The target is an archaeal YgjP-like metallopeptidase domain-containing protein.

Target sequence: MLRKASFLLGFSADTDKMLSGACSISGESHYFLGNRYRLNIVHTDGNPKVEIKRKTHIDLHINPKASTEKREETLNNFYRRELKKQLPPLVEKWQKVTGVQVNEVKVKKMKTKWRTSNPKDKRIWLNLELAKNPLKLTEYVIAHEMTHLLEKTHTERFHDLMDSFMPQWEQYKNELNNSVLGHFEWKNA

Starting nanobody, numbered sequentially along its chain: QVQLQESGGGLVQAGGSLRLSCVASGRTEGLDVDVWFRQAPGKERKFVAAINSRKTIYAESVKGRFTISRDNAKNTVHLQMNSLKPEDTAVYYCHSPDVKRMEGYWGKGTQVTVSS

Modelled complex:
Amino acid sequence: MLRKASFLLGFSADTDKMLSGACSISGESHYFLGNRYRLNIVHTDGNPKVEIKRKTHIDLHINPKASTEKREETLNNFYRRELKKQLPPLVEKWQKVTGVQVNEVKVKKMKTKWRTSNPKDKRIWLNLELAKNPLKLTEYVIAHEMTHLLEKTHTERFHDLMDSFMPQWEQYKNELNNSVLGHFEWKNA
Amino acid sequence: QVQLQESGGGLVQAGGSLRLSCVASGRTEGLDVDVWFRQAPGKERKFVAAINSRKTIYAESVKGRFTISRDNAKNTVHLQMNSLKPEDTAVYYCHSPDVKRMEGYWGKGTQVTVSS
Repeated sequence: MLRKASFLLGFSADTDKMLSGACSISGESHYFLGNRYRLNIVHTDGNPKVEIKRKTHIDLHINPKASTEKREETLNNFYRRELKKQLPPLVEKWQKVTGVQVNEVKVKKMKTKWRTSNPKDKRIWLNLELAKNPLKLTEYVIAHEMTHLLEKTHTERFHDLMDSFMPQWEQYKNELNNSVLGHFEWKNA
Repeated sequence: QVQLQESGGGLVQAGGSLRLSCVASGRTEGLDVDVWFRQAPGKERKFVAAINSRKTIYAESVKGRFTISRDNAKNTVHLQMNSLKPEDTAVYYCHSPDVKRMEGYWGKGTQVTVSS
């Protein structure tokens, strides 16, 4: 009975190398802007990159020998880049509506929060994980942080301002709370 | 296009009162919020008060002294400013967000100067 397992385990180091170099991660899902995509590994000797194909696949072009950490880094760079592309028109839009100006809106990876801000410097940091969610949730986070420049705490006045600027804000807050990351952040907010 | 014009600014002694008005022309459906901001010399623009169809909202520094009101028939928003202090000296701006069009309209401002 162990002989069958030993027989199947007769693979050499070349076999391990061949399997790792030829794999496509079947069934792996990655979200982008609220849509589900299948990850497709495209082996290349060139620079790592990520492309969207026909709104069904995320193609990760990467060296066959790249580590799991390198694959994750390449995907995170794609999410950061794509979220950064969306920010300028959203910031302009919400500055017009709220009447406040912010100096910077930046993107980084965070473990437990959707955002952090420095009101004194008028700077907002967004979690790159927002790039996996519908863009309306990123808009909500931006509007929420800009409204804090008008009303510092979550008072009745803050909620009344949010009702005026973004009537659907409570729905979007609830959508963030239903995620694993939102569980950590909104419990402590 | 929505155009806003403030009026009613001027020079007043501390403890005095002024009434600001903001007249809107070209106002369309969906403009439900009117906001007053102020900007002191060399300072950032700060929120003063807001009004929508249901509520009035005030910055803490002006609550109890300032009253925002709206006359929809005349497309006019007012800011009654009582018990004025030198720190209320600023250019006062009206702002009307249009959330459906994602636009924001501004007046040119009216100067309020409160002398000691």

All structures and binding outcomes here are computed predictions; none has been measured in an experiment.

Problem: The binder's Asp32, in CDR1, makes no steady contact with the target. Does Asp32Ser strengthen the binder's hold?

Solution: Yes, predicted binding strengthens, and this candidate becomes the working design. Ser32 makes no steady contact either, and the binder's Arg45 loses a hydrogen bond to the backbone of target Gly99. The contacts do not explain the gain.

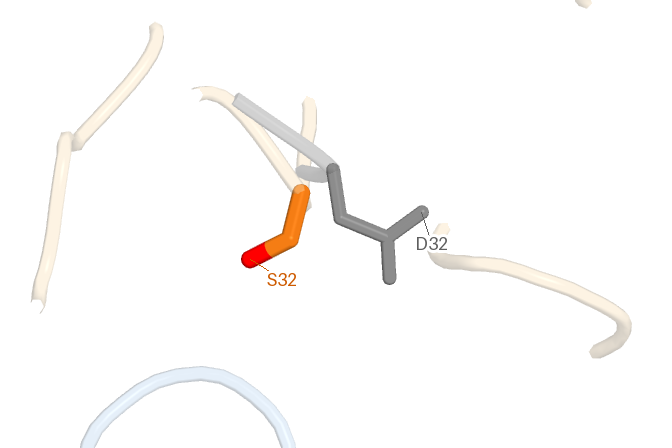
Asp32Ser, with the old side chain gray and the new one orange; target residues, blue in these close-ups, are too distant to appear. The close-ups each come from a single predicted structure, whose polar contacts are dashed; a bond that most other predictions lack is treated as absent in the text.

Problem: Val33, in CDR1, packs against target Ser164. Does Val33Thr make this a better binder?

Solution: No, it is predicted to be about the same, so Val33 stays. Threonine keeps the packing and adds a hydrogen bond to Ser164, which may only repay the cost of taking its hydroxyl out of water.

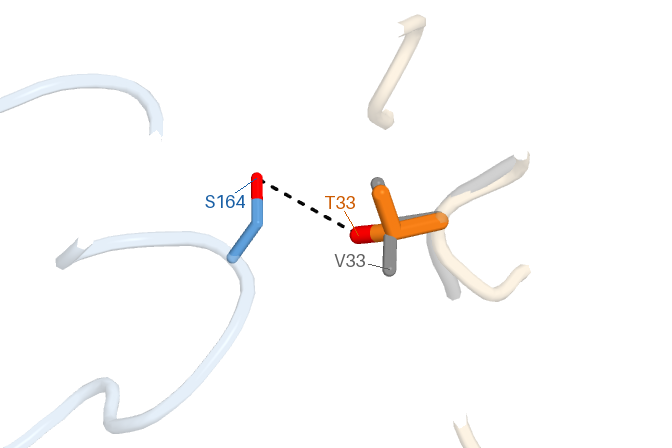
Val33Thr beside target Ser164.

Problem: Val33 rests on target Ser164, while in CDR3, Pro97 lies against target Val97 and Phe165, and Gly104 grazes target Lys96. Could Val33Gln, Pro97Trp and Gly104Gln together boost affinity?

Solution: No, predicted binding falls sharply, and no reliable bound arrangement emerges. All three side chains grow, so crowding is plausible, but no single substitution can be blamed.

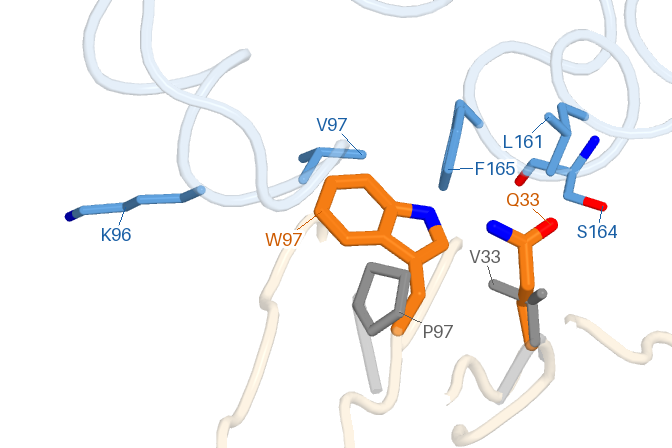
Pro97Trp and Val33Gln, overlaid on the working design's pose, near target Val97, Ser164 and Phe165.

Problem: Lys55, in CDR2, packs against target Asp160 and forms a salt bridge with it. CDR3's Val99 contacts target Phe165, and Gly104 brushes target Lys96. How does a candidate with Lys55Tyr, Val99Leu and Gly104Asp fare?

Solution: It fares far worse in prediction, with no dependable placement on the target. Tyrosine cannot form the salt bridge, and the other two substitutions add bulk; any of these could be responsible.

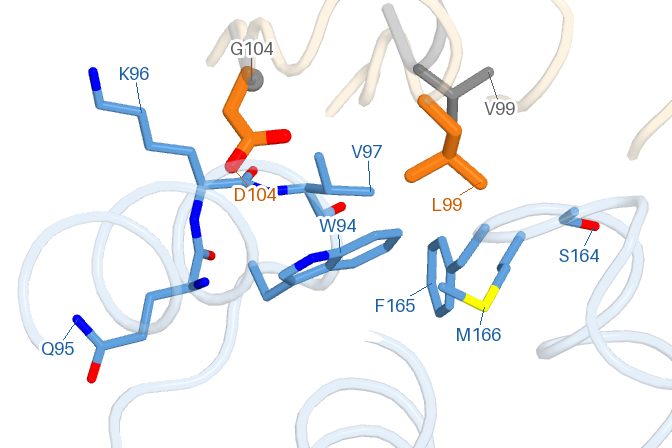
Val99Leu and Gly104Asp, overlaid on the working design's pose, near target Lys96, Val97 and Phe165.

Problem: Ile57, in CDR2, nestles against Arg157, Asp160 and Leu161 on a target helix. Does Ile57Asn tighten the hold?

Solution: No, predicted binding gets much weaker, and the complex becomes uncertain. Isoleucine probably covers Leu161 and the carbon stems of the charged residues, a job for which polar asparagine is poorly suited.

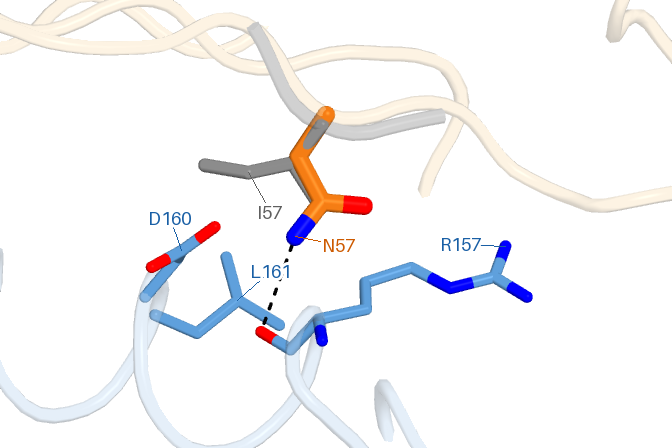
Ile57Asn with target Arg157, Asp160 and Leu161.

Problem: Val33 touches target Ser164, CDR2's Ala50 just reaches target Leu161, and CDR3's Glu103 forms a salt bridge with target Lys96. Do Val33Gly, Ala50Ser and Glu103Leu make a better binder?

Solution: No, a far worse one by prediction, lacking a convincing docked position. Glycine removes a packing side chain, serine brings polarity near a leucine, and Leu103 cannot pair with lysine. Their separate costs are unknown.

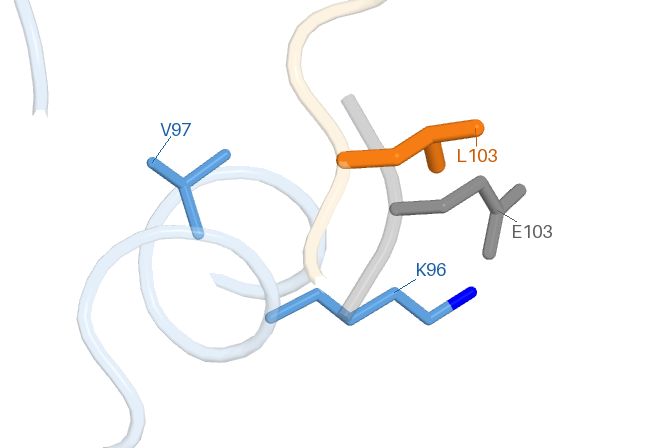
Glu103Leu near target Lys96 and Val97.

Problem: Gly104 makes only glancing contact with target Lys96. Could Gly104Arg alone raise affinity?

Solution: No, it is expected to reduce binding greatly, and the binder finds no trustworthy position. Charge repulsion from Lys96 may contribute, but glutamine and aspartate here also belong to much weaker candidates. A need for glycine's small size or flexibility would fit all three.

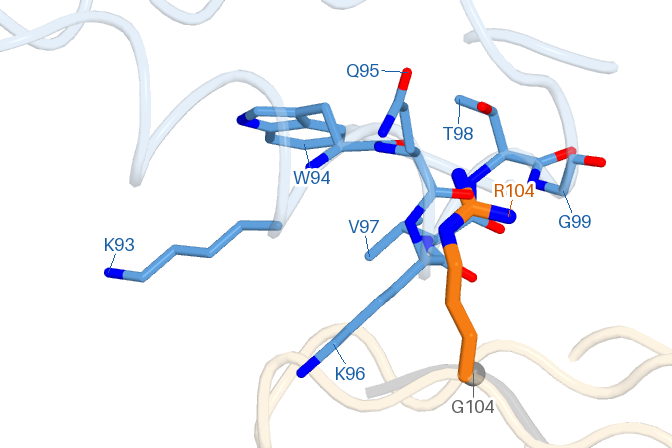
Gly104Arg, overlaid on the working design's pose, beside target Lys93 through Gly99.

Problem: Ala50 and Gly104 lightly touch target Leu161 and Lys96, respectively, and Val99 sits against target Phe165. How does the combination Ala50His, Val99Leu and Gly104Met compare with the working design?

Solution: It is predicted to fare far worse, and its binding mode is unresolved. Losing Gly104 is again a suspect, although the larger residues at 50 and 99 could also obstruct the fit.

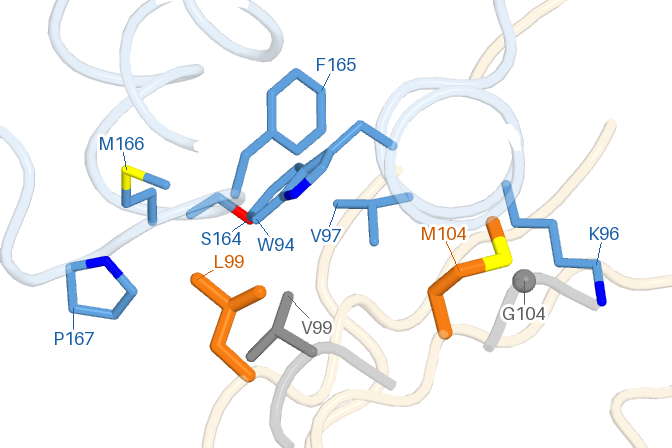
Val99Leu and Gly104Met near target Lys96, Val97 and Phe165.

Problem: CDR2's Asn52 hydrogen-bonds to target Ser164. In CDR3, His95 hydrogen-bonds to the backbone of target Lys96 and Val97 and packs against target Gly99, while Met102 lies across target Lys93, Trp94 and Val97. Do Asn52His, His95Ser and Met102Glu strengthen binding?

Solution: No, modelled binding weakens drastically, leaving no credible complex. Two hydrogen-bonding residues change while a charge arrives at a largely nonpolar patch, so several causes are possible.

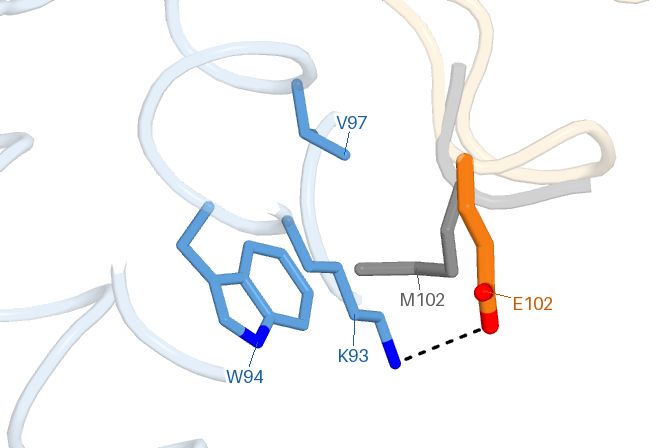
Met102Glu with target Lys93, Trp94 and Val97.

Problem: Take Asn52, the hydrogen-bond partner of target Ser164, on its own. Does Asn52His improve the binder?

Solution: No, it makes a far worse one in prediction. Histidine leans on Ser164 without the hydrogen bond, and the binder's Phe47 loses contact with target Leu161. The larger ring may displace the binder from this helix. This substitution could by itself account for the preceding result.

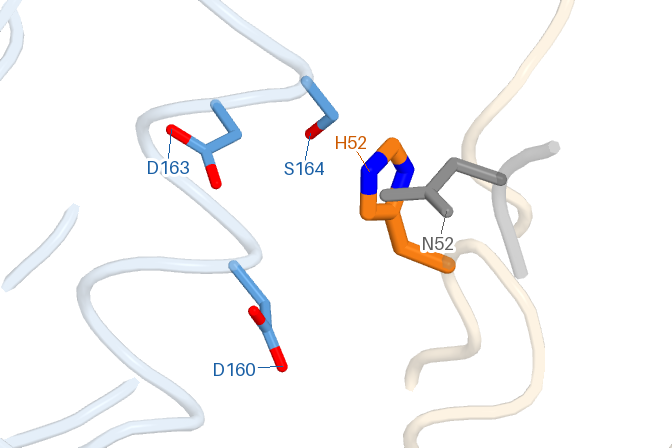
Asn52His beside target Asp160, Asp163 and Ser164.

Problem: Pro97 packs against target Val97 and Phe165. Could Pro97Leu boost affinity?

Solution: No, computed binding drops steeply, and the binder's placement becomes unreliable. Leucine suits these nonpolar neighbors chemically, so the likelier trouble is size, as it may be for tryptophan here.

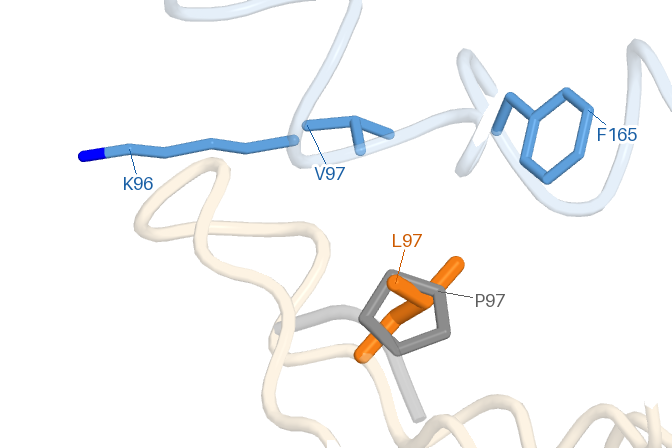
Pro97Leu near target Lys96, Val97 and Phe165.

Problem: The binder's Val99 rests on target Phe165. How does Val99Thr fare?

Solution: It fares better in prediction and becomes the working design. Threonine has nearly valine's shape and keeps the Phe165 contact. Its hydroxyl might suit a partly exposed spot, but no new contact explains the gain.

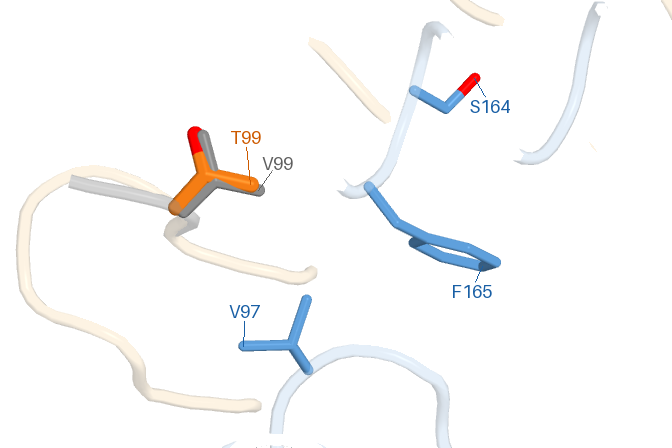
Val99Thr with target Val97, Ser164 and Phe165.

Problem: CDR2's Tyr58 skims target Arg157, Pro97 contacts target Val97 and Phe165, and Met102 covers target Lys93, Trp94 and Val97. Do Tyr58Leu, Pro97Ala and Met102Gly strengthen the hold?

Solution: Yes, predicted binding strengthens, and all three enter the working design. Leu58 still skims Arg157, Ala97 keeps only the Val97 contact, and Gly102 just brushes target Lys93, Lys96 and Val97. The binder's Val33 now reaches Phe165. Smaller side chains may let CDR3 settle more comfortably, but the credit belongs to the set.

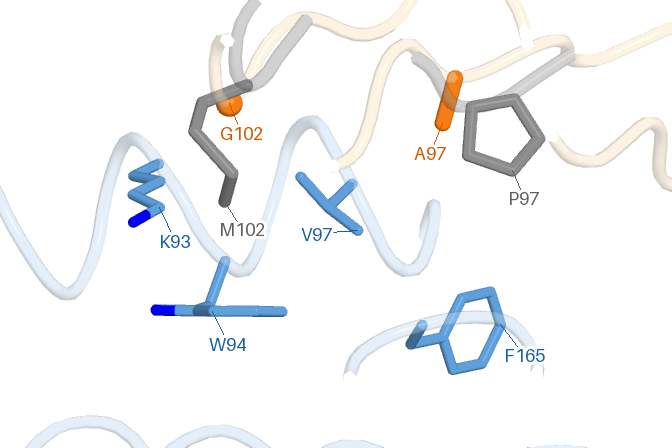
Met102Gly and Pro97Ala near target Lys93, Trp94, Val97 and Phe165.

Problem: His95 still hydrogen-bonds to the backbone of target Lys96 and Val97 and presses against target Gly99. Does His95Ser alone make a better binder?

Solution: No, a much worse one is predicted. Serine only grazes Lys96, apparently too short to make those bonds. The binder also loses Val33's contact with Phe165, Phe37's with Leu150 and Glu103's salt bridge with Lys96, suggesting that His95 positions the wider interface.

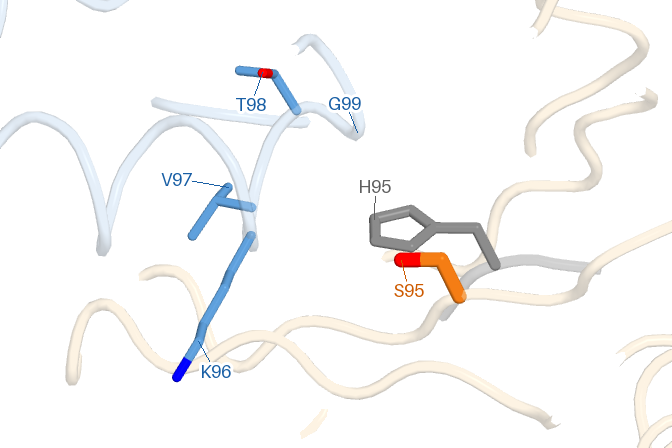
His95Ser beside target Lys96, Val97, Thr98 and Gly99.

Problem: Asp34, in CDR1, has no lasting contact with the target. Could Asp34Ser boost affinity?

Solution: No, predicted binding stays roughly level, so Asp34 is kept. Ser34 also lacks steady contact. Evidently, removing a CDR1 aspartate does not always repeat the gain at position 32.

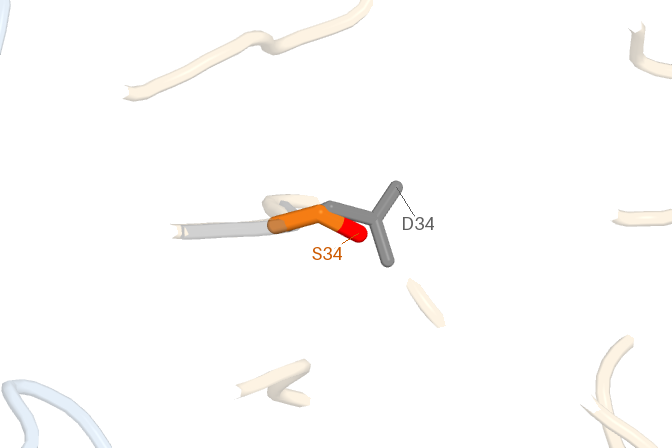
Asp34Ser, with no target residue close enough to draw.

The best design overall carries Asp32Ser, Tyr58Leu, Pro97Ala, Val99Thr and Met102Gly. It is predicted to bind far better than the starting nanobody, with a confidently modelled interface.

Final sequence: QVQLQESGGGLVQAGGSLRLSCVASGRTEGLSVDVWFRQAPGKERKFVAAINSRKTILAESVKGRFTISRDNAKNTVHLQMNSLKPEDTAVYYCHSADTKRGEGYWGKGTQVTVSS

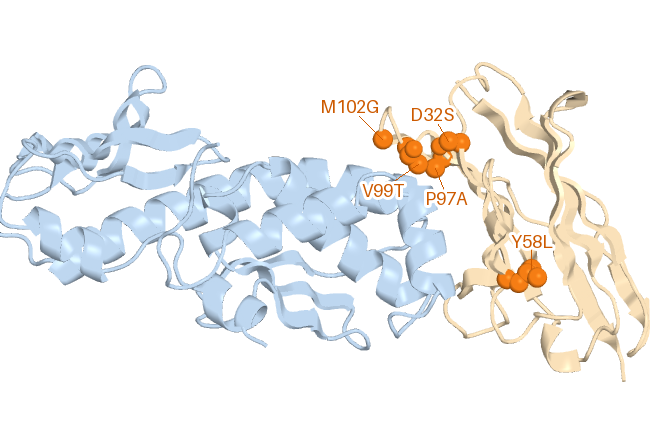
The final complex, with the target pale blue, the binder pale orange and the changed side chains as orange spheres.

What does this target want from a binder? The predictions favor a close fit to two helical stretches. At target Lys96 and Val97, they favor histidine at binder position 95, which reaches the backbone. Along target Arg157 to Phe165, they favor nonpolar Ile57 against Leu161 and hydrogen-bonding Asn52 at Ser164. Compact side chains complete the fit: valine or threonine at 33, threonine at 99, and alanine at 97, accompanied by Gly102 and Leu58. Away from direct contact, serine is preferred to aspartate at 32.

Salt bridges join binder Glu44, Lys55, Glu60 and Glu103 to target Lys122, Asp160, Arg157 and Lys96, respectively. Framework residues add packing, with Phe37 and Phe47 against target Leu150 and Trp106 against target Gly99. These contacts seem worth preserving, though none is tested alone.

The predictions disfavor bulk at binder positions 52, 97 and 104, a polar replacement for Ile57, and a shortened side chain at 95. On this surface, they favor keeping the anchoring residues and surrounding them with small side chains.